Designing a minibinder against a GYD domain-containing protein

The target is a GYD domain-containing protein from Acidimicrobiales.

Target sequence: MPKAVMFGKYSTEAWKGAVEQGATARETQVRALFESLGASLDGFYMLPGGDWDFMLMVDVPGADTLAAVKKAVSPTGAVVAQDTRVIMTAAEFDASGSGSYNAPNG

Starting binder sequence: MSKDKKKKKKDKDDDDDDERARRATNGMNILVQAAKEQGDDPAEYPFLVNAMRVAFEKNEGLFSESQRDEFRSFLKR

The predicted pose of the binder on its target:
Amino acid sequence: MPKAVMFGKYSTEAWKGAVEQGATARETQVRALFESLGASLDGFYMLPGGDWDFMLMVDVPGADTLAAVKKAVSPTGAVVAQDTRVIMTAAEFDASGSGSYNAPNG
Amino acid sequence: MSKDKKKKKKDKDDDDDDERARRATNGMNILVQAAKEQGDDPAEYPFLVNAMRVAFEKNEGLFSESQRDEFRSFLKR
């Protein structure tokens, strides 16, 4: 199953909610969203420094799942900036393209 | 024919599909419970409403009949 990393930045209101209710409560809800979409949350990290506030590591079946997550999140205004990257292991990278055409010598 | 290959190894044959369905059901139940704890006004928890809607629309076949009925009643749609 493809993997993605998702960086996000909270609005001030979303920060107030995260502090008041706890980041673990937020992680539980985010995990539930991915699982309800047939995906999984591998990690949920709060980022104390830098321009991003949190980072997710997820396993998703495809880009349509990432789009569904964006449809759930973006209209709320809770995440004011986002950067999502599809990632792969080194082994997955090595296998890419070679599966469609291997060396002619064998 | 492909199911026969999985069946001869009783380790984790078709249980992976059942496991996904159980996770999806559990995930939706958590979202519904969190929404109930927030209060009666869906405008106060738009993330949870949106999450339940997109999950229902995308993968409703992964949810139990009981969960689908509860979800429909909760959203009134």

Every structure and outcome described here is a computed prediction rather than a measurement.

1. We begin with A24S/A34R/A55L in the binder. In its first helix, A24 grazes the target's S36 and A34 rests against the target's Q29; in its second, A55 just reaches the target's S36 and L37. The variant is predicted to bind far more weakly, and the starting design remains our template. No reliable binding arrangement emerges, so we have no new contacts to inspect. All three side chains grow, which could crowd the interface, but we cannot single one out.

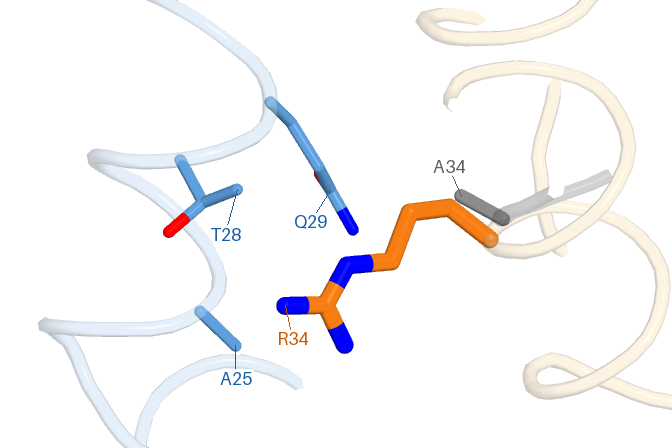
Close-up of A34R by the target's A25, T28 and Q29, with the old side chain in gray, the new one in orange and target residues in blue. Throughout, dashed lines are the polar contacts of just the one model drawn; the text follows the consensus of the predictions, so the two can differ.

2. Next comes R20Y/G27Y/F63L. In the first helix, R20 brushes the target's G38 and G27 brushes the target's A32 and S36, while the binder's loop residue F63 has no lasting contact. This set ranks much lower and is dropped. The complex can no longer be placed with confidence. A tyrosine may need more room than a glycine leaves, though either of the other mutations could be responsible.

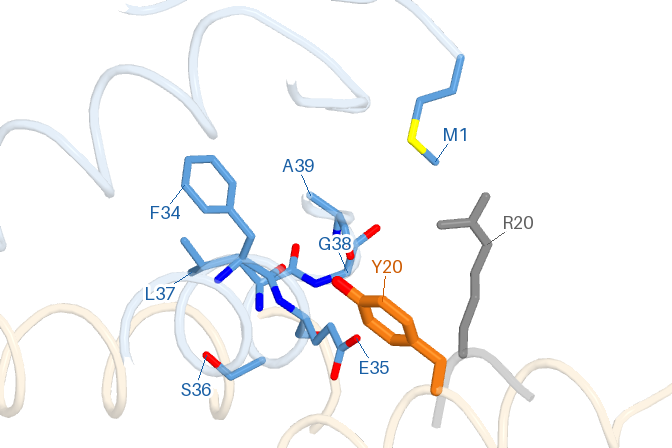
R20Y overlaid on the template's pose, near the target's E35, S36, L37 and G38.

3. Now consider M28R/F47Y/K58V. The binder's M28 lightly touches the target's S36. In the second helix, F47 lies against the target's L33 and V73, and K58 both leans on the target's L37 and forms a salt bridge with its D64. The combination is predicted to be severely damaging, with no dependable pose, and we keep the template. Valine cannot make that salt bridge, and tyrosine brings a hydroxyl toward nonpolar side chains, but these possible costs cannot be separated.

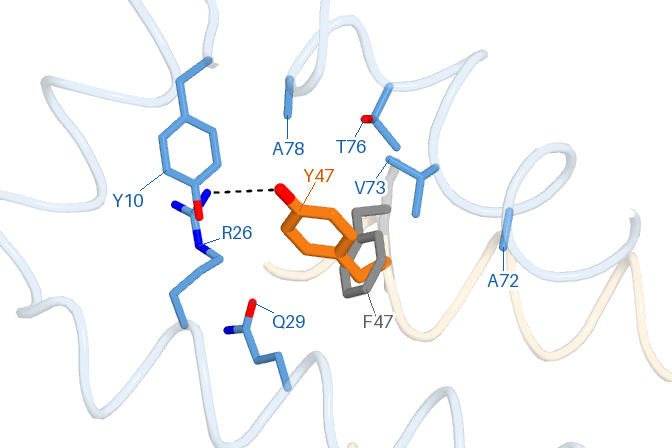
F47Y with the target's R26, Q29, V73 and T76.

4. This step is a single mutation, L31K, at a first-helix leucine that sits against the target's A32. It comes out far behind in the prediction and is discarded. The lysine variant has no convincing placement on the target. The likely reason is that an alanine's methyl group suits a hydrophobic neighbor and offers nothing to compensate a charge held beside it.

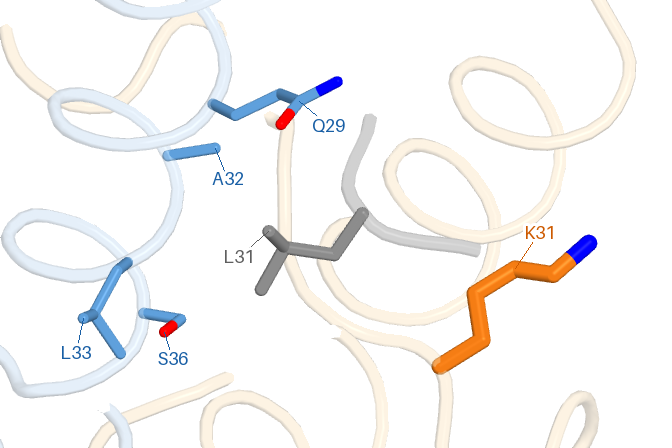
L31K overlaid on the template's pose, beside the target's Q29, A32, L33 and S36.

5. We turn to L31M/N50K/V54I. The binder's L31 touches the target's A32. In the second helix, N50 lies against the target's A72 and hydrogen bonds to its backbone, and V54 meets the target's A68 and A72. These mutations are expected to hurt badly, so the template stands. How the variant would bind is unresolved. Two of the changes look conservative, which casts suspicion on the loss of asparagine's amide, although a snug interface can reject even an extra methyl group.

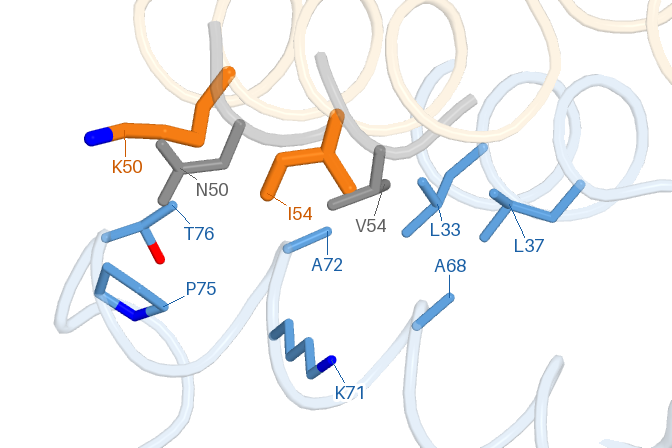
N50K and V54I near the target's L37, A68, K71 and A72.

6. G27A adds a methyl group to the first helix, where the glycine makes only glancing contact with the target's A32 and S36. The mutation is predicted to be strongly advantageous, and this design becomes the template. The alanine now settles against both target residues. It probably fills a small gap between the helices, and because alanine favors helical structure more than glycine does, it may also steady the binder.

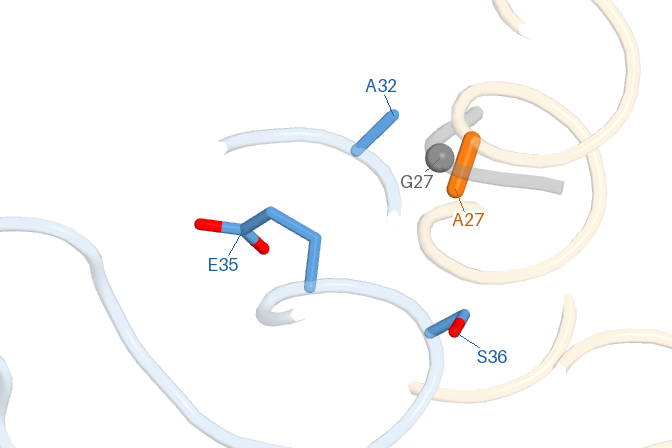
G27A facing the target's A32, E35 and S36.

7. With A27 in place, we try P46R. The proline, early in the binder's second helix, rests on the target's T76. The variant ranks far lower, and we leave it aside. No trustworthy complex is obtained. A compact, rigid residue has given way to a long, charged one, but the contacts do not tell us why that matters so much in this design.

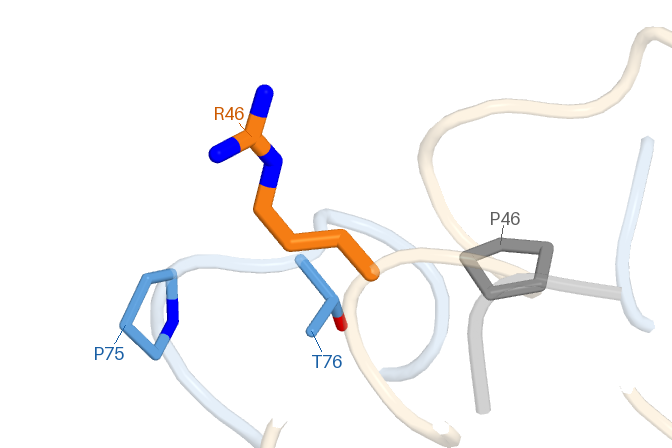
P46R beside the target's P75 and T76.

8. In A27I/L31A/P46A, one side chain grows and two shrink. The template's A27 contacts the target's A32 and S36, its L31 the target's Q29 and A32, and its P46 the target's T76. Binding is predicted to be much weaker, with no well-defined pose, and the template is unchanged. Branched isoleucine may overfill the space at binder position 27 while the two alanines give up contact surface; we cannot apportion the loss.

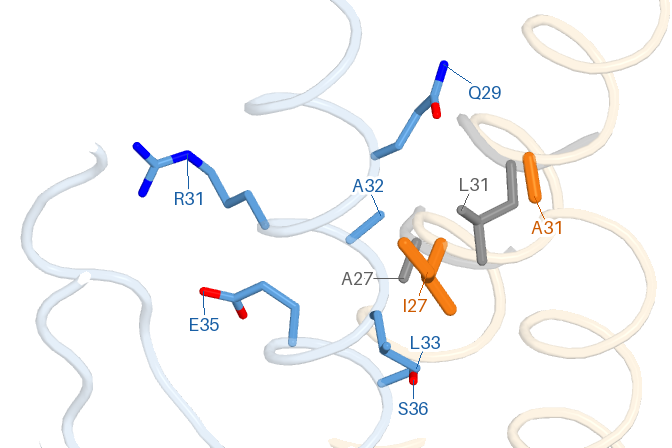
A27I and L31A overlaid on the template's pose, with the target's Q29, A32, L33 and S36.

9. Now take L31F/A43I/P46R. The binder's L31 lies against the target's Q29 and A32, and P46 against the target's T76. A43, near the start of the binder's second helix, has no persistent partner. The trio comes out ahead in the prediction and becomes the template. F31 keeps the leucine's contacts and also reaches the target's L33, I43 meets the target's E13 and A78, and R46 stays on the target's T76. Elsewhere, the binder's E44 gains a salt bridge with the target's R26, while the binder's R23 loses one with the target's E35. The added hydrophobic surface plausibly explains the gain. Notice that P46R, so costly alone, is accommodated in this company, which does not show that it helps.

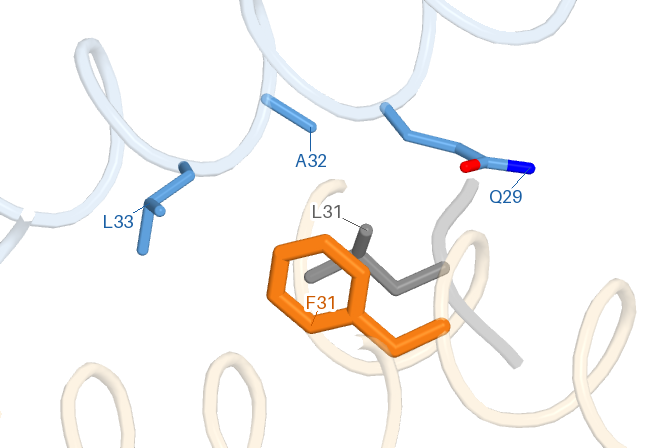
L31F among the target's Q29, A32 and L33.

10. The next step, R46Q/N50L/V54W, runs along the second helix. R46 touches the target's T76, N50 hydrogen bonds to the backbone of the target's A72, and V54 sits against the target's L37, A68 and A72. The prediction puts this variant far behind, and it is not kept. Its position on the target is uncertain. Leucine cannot supply the side-chain hydrogen bond, and tryptophan may be too bulky for the valine's place; either could account for the result.

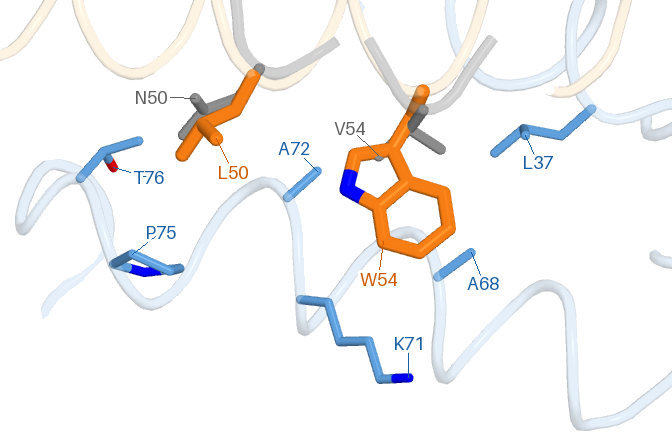
N50L and V54W near the target's L37, A68, K71 and A72.

11. We move to A27M/R46Y/F47Y. The binder's A27 now rests on the target's A32, R46 on the target's T76, and F47 on the target's L33 and V73. The set is predicted to be very damaging, so we stay with the template. No credible binding mode appears. Enlarging the binder's residue 27 beyond alanine and introducing F47Y have both featured in earlier setbacks, but always alongside other mutations, so they remain only suspects.

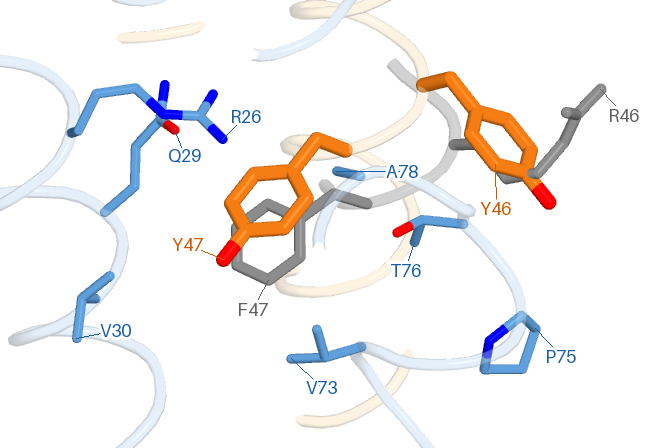
R46Y and F47Y with the target's R26, Q29, V73 and T76.

12. N26R/Q38N/A51S touches three parts of the binder. N26, in the first helix, has no regular contact; Q38, in the loop after it, skims the target's Q21; and A51, in the second helix, lies against the target's L33. This variant is predicted to bind more tightly, and we adopt it as the template. The binder's new R26 forms a salt bridge with the target's E35, N38 hydrogen bonds to the target's Q21, and S51 stays against the target's L33. The binder's V54 loses touch with the target's L37 and A68. The new polar pairings probably outweigh that loss, though no mutation can be credited individually.

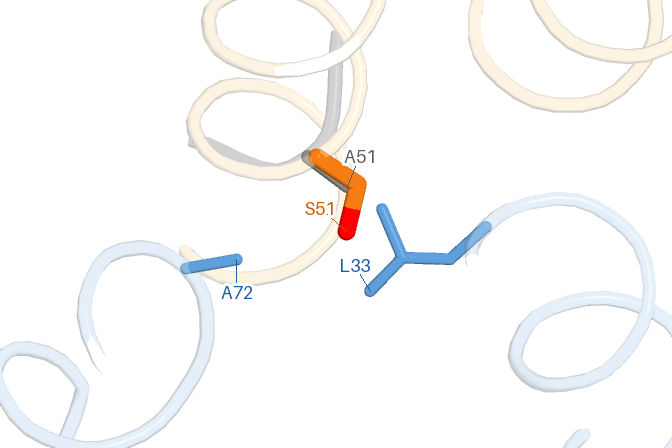
A51S beside the target's L33 and A72.

13. Here we have K10P/E44D/K76A. The binder's K10, in a loop, and K76, in the third helix, make no sustained contact. Its E44, in the second helix, forms a salt bridge with the target's R26 and a hydrogen bond with the target's Q29. The variant ranks lower and is set aside. P10 and A76 remain out of contact. D44 keeps the salt bridge but hydrogen bonds to the target's Q21 instead of Q29. That switch is a plausible cause, although the other mutations could affect the binder's fold.

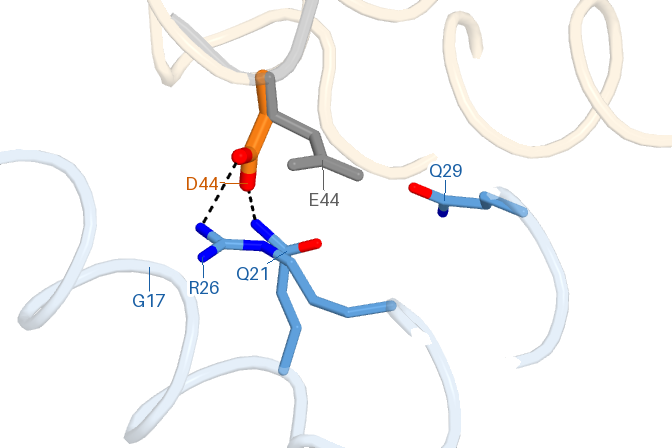
E44D among the target's Q21, R26 and Q29.

14. Then comes E44A/S51A/A55V, all in the second helix. E44 pairs with the target's R26 and Q29, S51 touches the target's L33, and A55 is at the fringe of the target's S36 and L37. Together the mutations are expected to hurt, and the template stays. A44 merely grazes the target's Q21, A51 keeps its contact with the target's L33, and V55 now presses on the target's S36. Some packing is gained elsewhere too, but it seems not to make up for the glutamate's lost polar interactions.

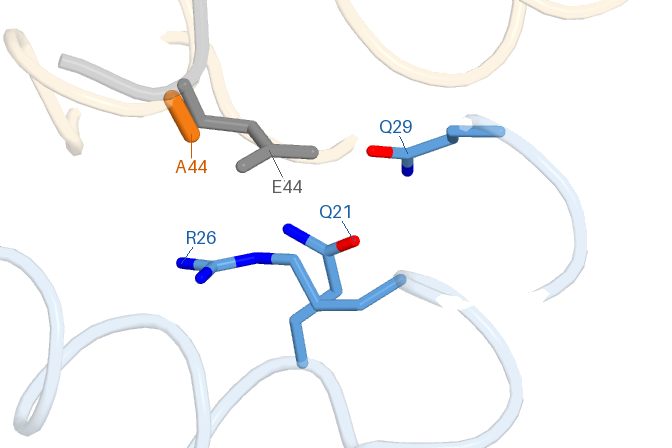
E44A with the target's Q21, R26 and Q29.

15. Consider A24T/I43R/A55M. The binder's A24 has no stable contact at this stage, I43 lies against the target's E13 and A78, and A55 only just meets the target's S36 and L37. This variant comes out far behind in the prediction and is not carried forward. It yields no clear pose. Arginine might in principle pair with the target's E13, but it may fit less well than a compact hydrophobic side chain. Crowding by the methionine is another possibility.

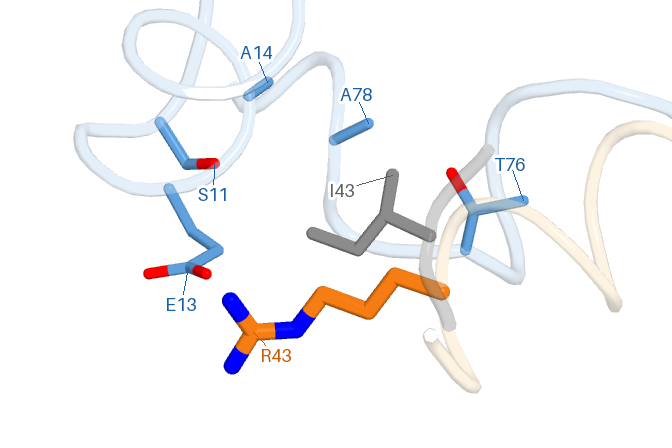
I43R near the target's S11, E13, A14 and A78.

16. We now take E44D by itself, shortening the glutamate that engages the target's R26 and Q29. It is predicted to bind more weakly, so the template keeps E44. As in step 13, the aspartate retains the salt bridge and trades the target's Q29 for Q21, while the binder's V54 regains the target's L37 and A68. This mutation alone is therefore enough to cause a setback. Since the charge is unchanged, the glutamate's extra reach is probably what counts.

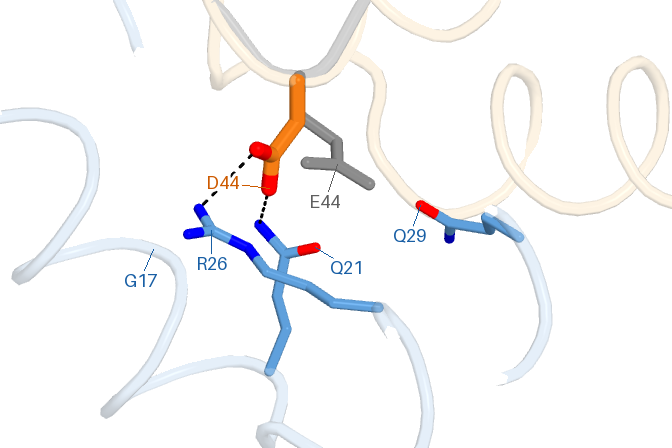
E44D on its own, with the target's G17, Q21, R26 and Q29.

17. F47R replaces the aromatic ring that sits against the target's L33 and V73 with a long, charged side chain. The mutation is predicted to be tolerated, ranking about level with the template, which we retain. R47 lies along the target's R26 and V73 and hydrogen bonds to the target's Q29, while the binder's E44 loses its own bond to that glutamine. Apparently the new contacts roughly offset the lost ones and the closeness of two positive charges.

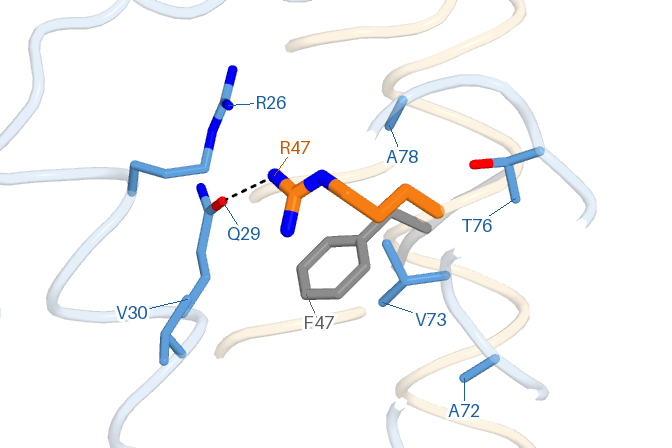
F47R among the target's R26, Q29, V30 and V73.

18. I43A trims the side chain that contacts the target's E13 and A78 back to the starting alanine. It is predicted to be highly damaging, and the template keeps I43. The alanine only brushes the target's T76. The binder's E44 also loses its hydrogen bond to the target's Q29, and its F47 loses contact with the target's L33. This suggests that the isoleucine anchors this end of the helix and holds its neighbors in position, and that it contributed to the gain in step 9.

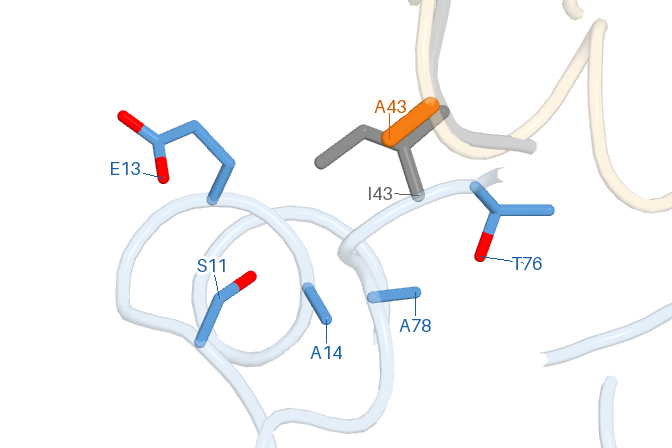
I43A near the target's E13, T76 and A78.

The best design overall comes from step 12. It carries N26R/G27A/L31F/Q38N/A43I/P46R/A51S, ranks far higher than the start, and has a confidently predicted interface.

Final binder sequence: MSKDKKKKKKDKDDDDDDERARRATRAMNIFVQAAKENGDDPIEYRFLVNSMRVAFEKNEGLFSESQRDEFRSFLKR

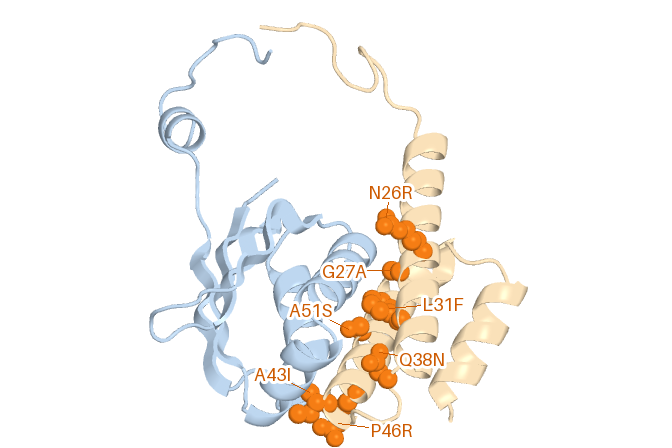
The whole final complex, with the target in pale blue, the binder in pale orange and side chains that differ from the start as orange spheres.

So what does this target want? The predictions favor close, largely nonpolar packing from two binder helices. In the first, A27, I30 and F31 gather around the target's A32, with F31 extending to the target's L33. Alanine clearly beats glycine at position 27, and a large hydrophobic residue suits position 31. In the second helix, position 43 needs hydrophobic bulk, as isoleucine provides, against the target's E13 and A78. F47 covers the target's L33 and V73, although arginine fares about as well there. R46, L48, S51 and K58 add contacts with the target's T76, Q29, L33 and L37, respectively.

Around that packing, the predictions favor polar side chains that reach specific partners. The best supported is glutamate at binder position 44, spanning the target's R26 and Q29. The binder's R26 pairs with the target's E35, its N38 with the target's Q21, and its N50 and N59 with the backbone of the target's A72 and S36, though none of these is tested alone.

The predictions argue against lysine at binder position 31, alanine at 43 and aspartate at 44, and arginine at 46 depends on its context. Anything larger than alanine at 27 or 55, tyrosine at 47, and replacements for N50 or V54 also call for caution, with the reservation that they appear only in combinations that rank lower.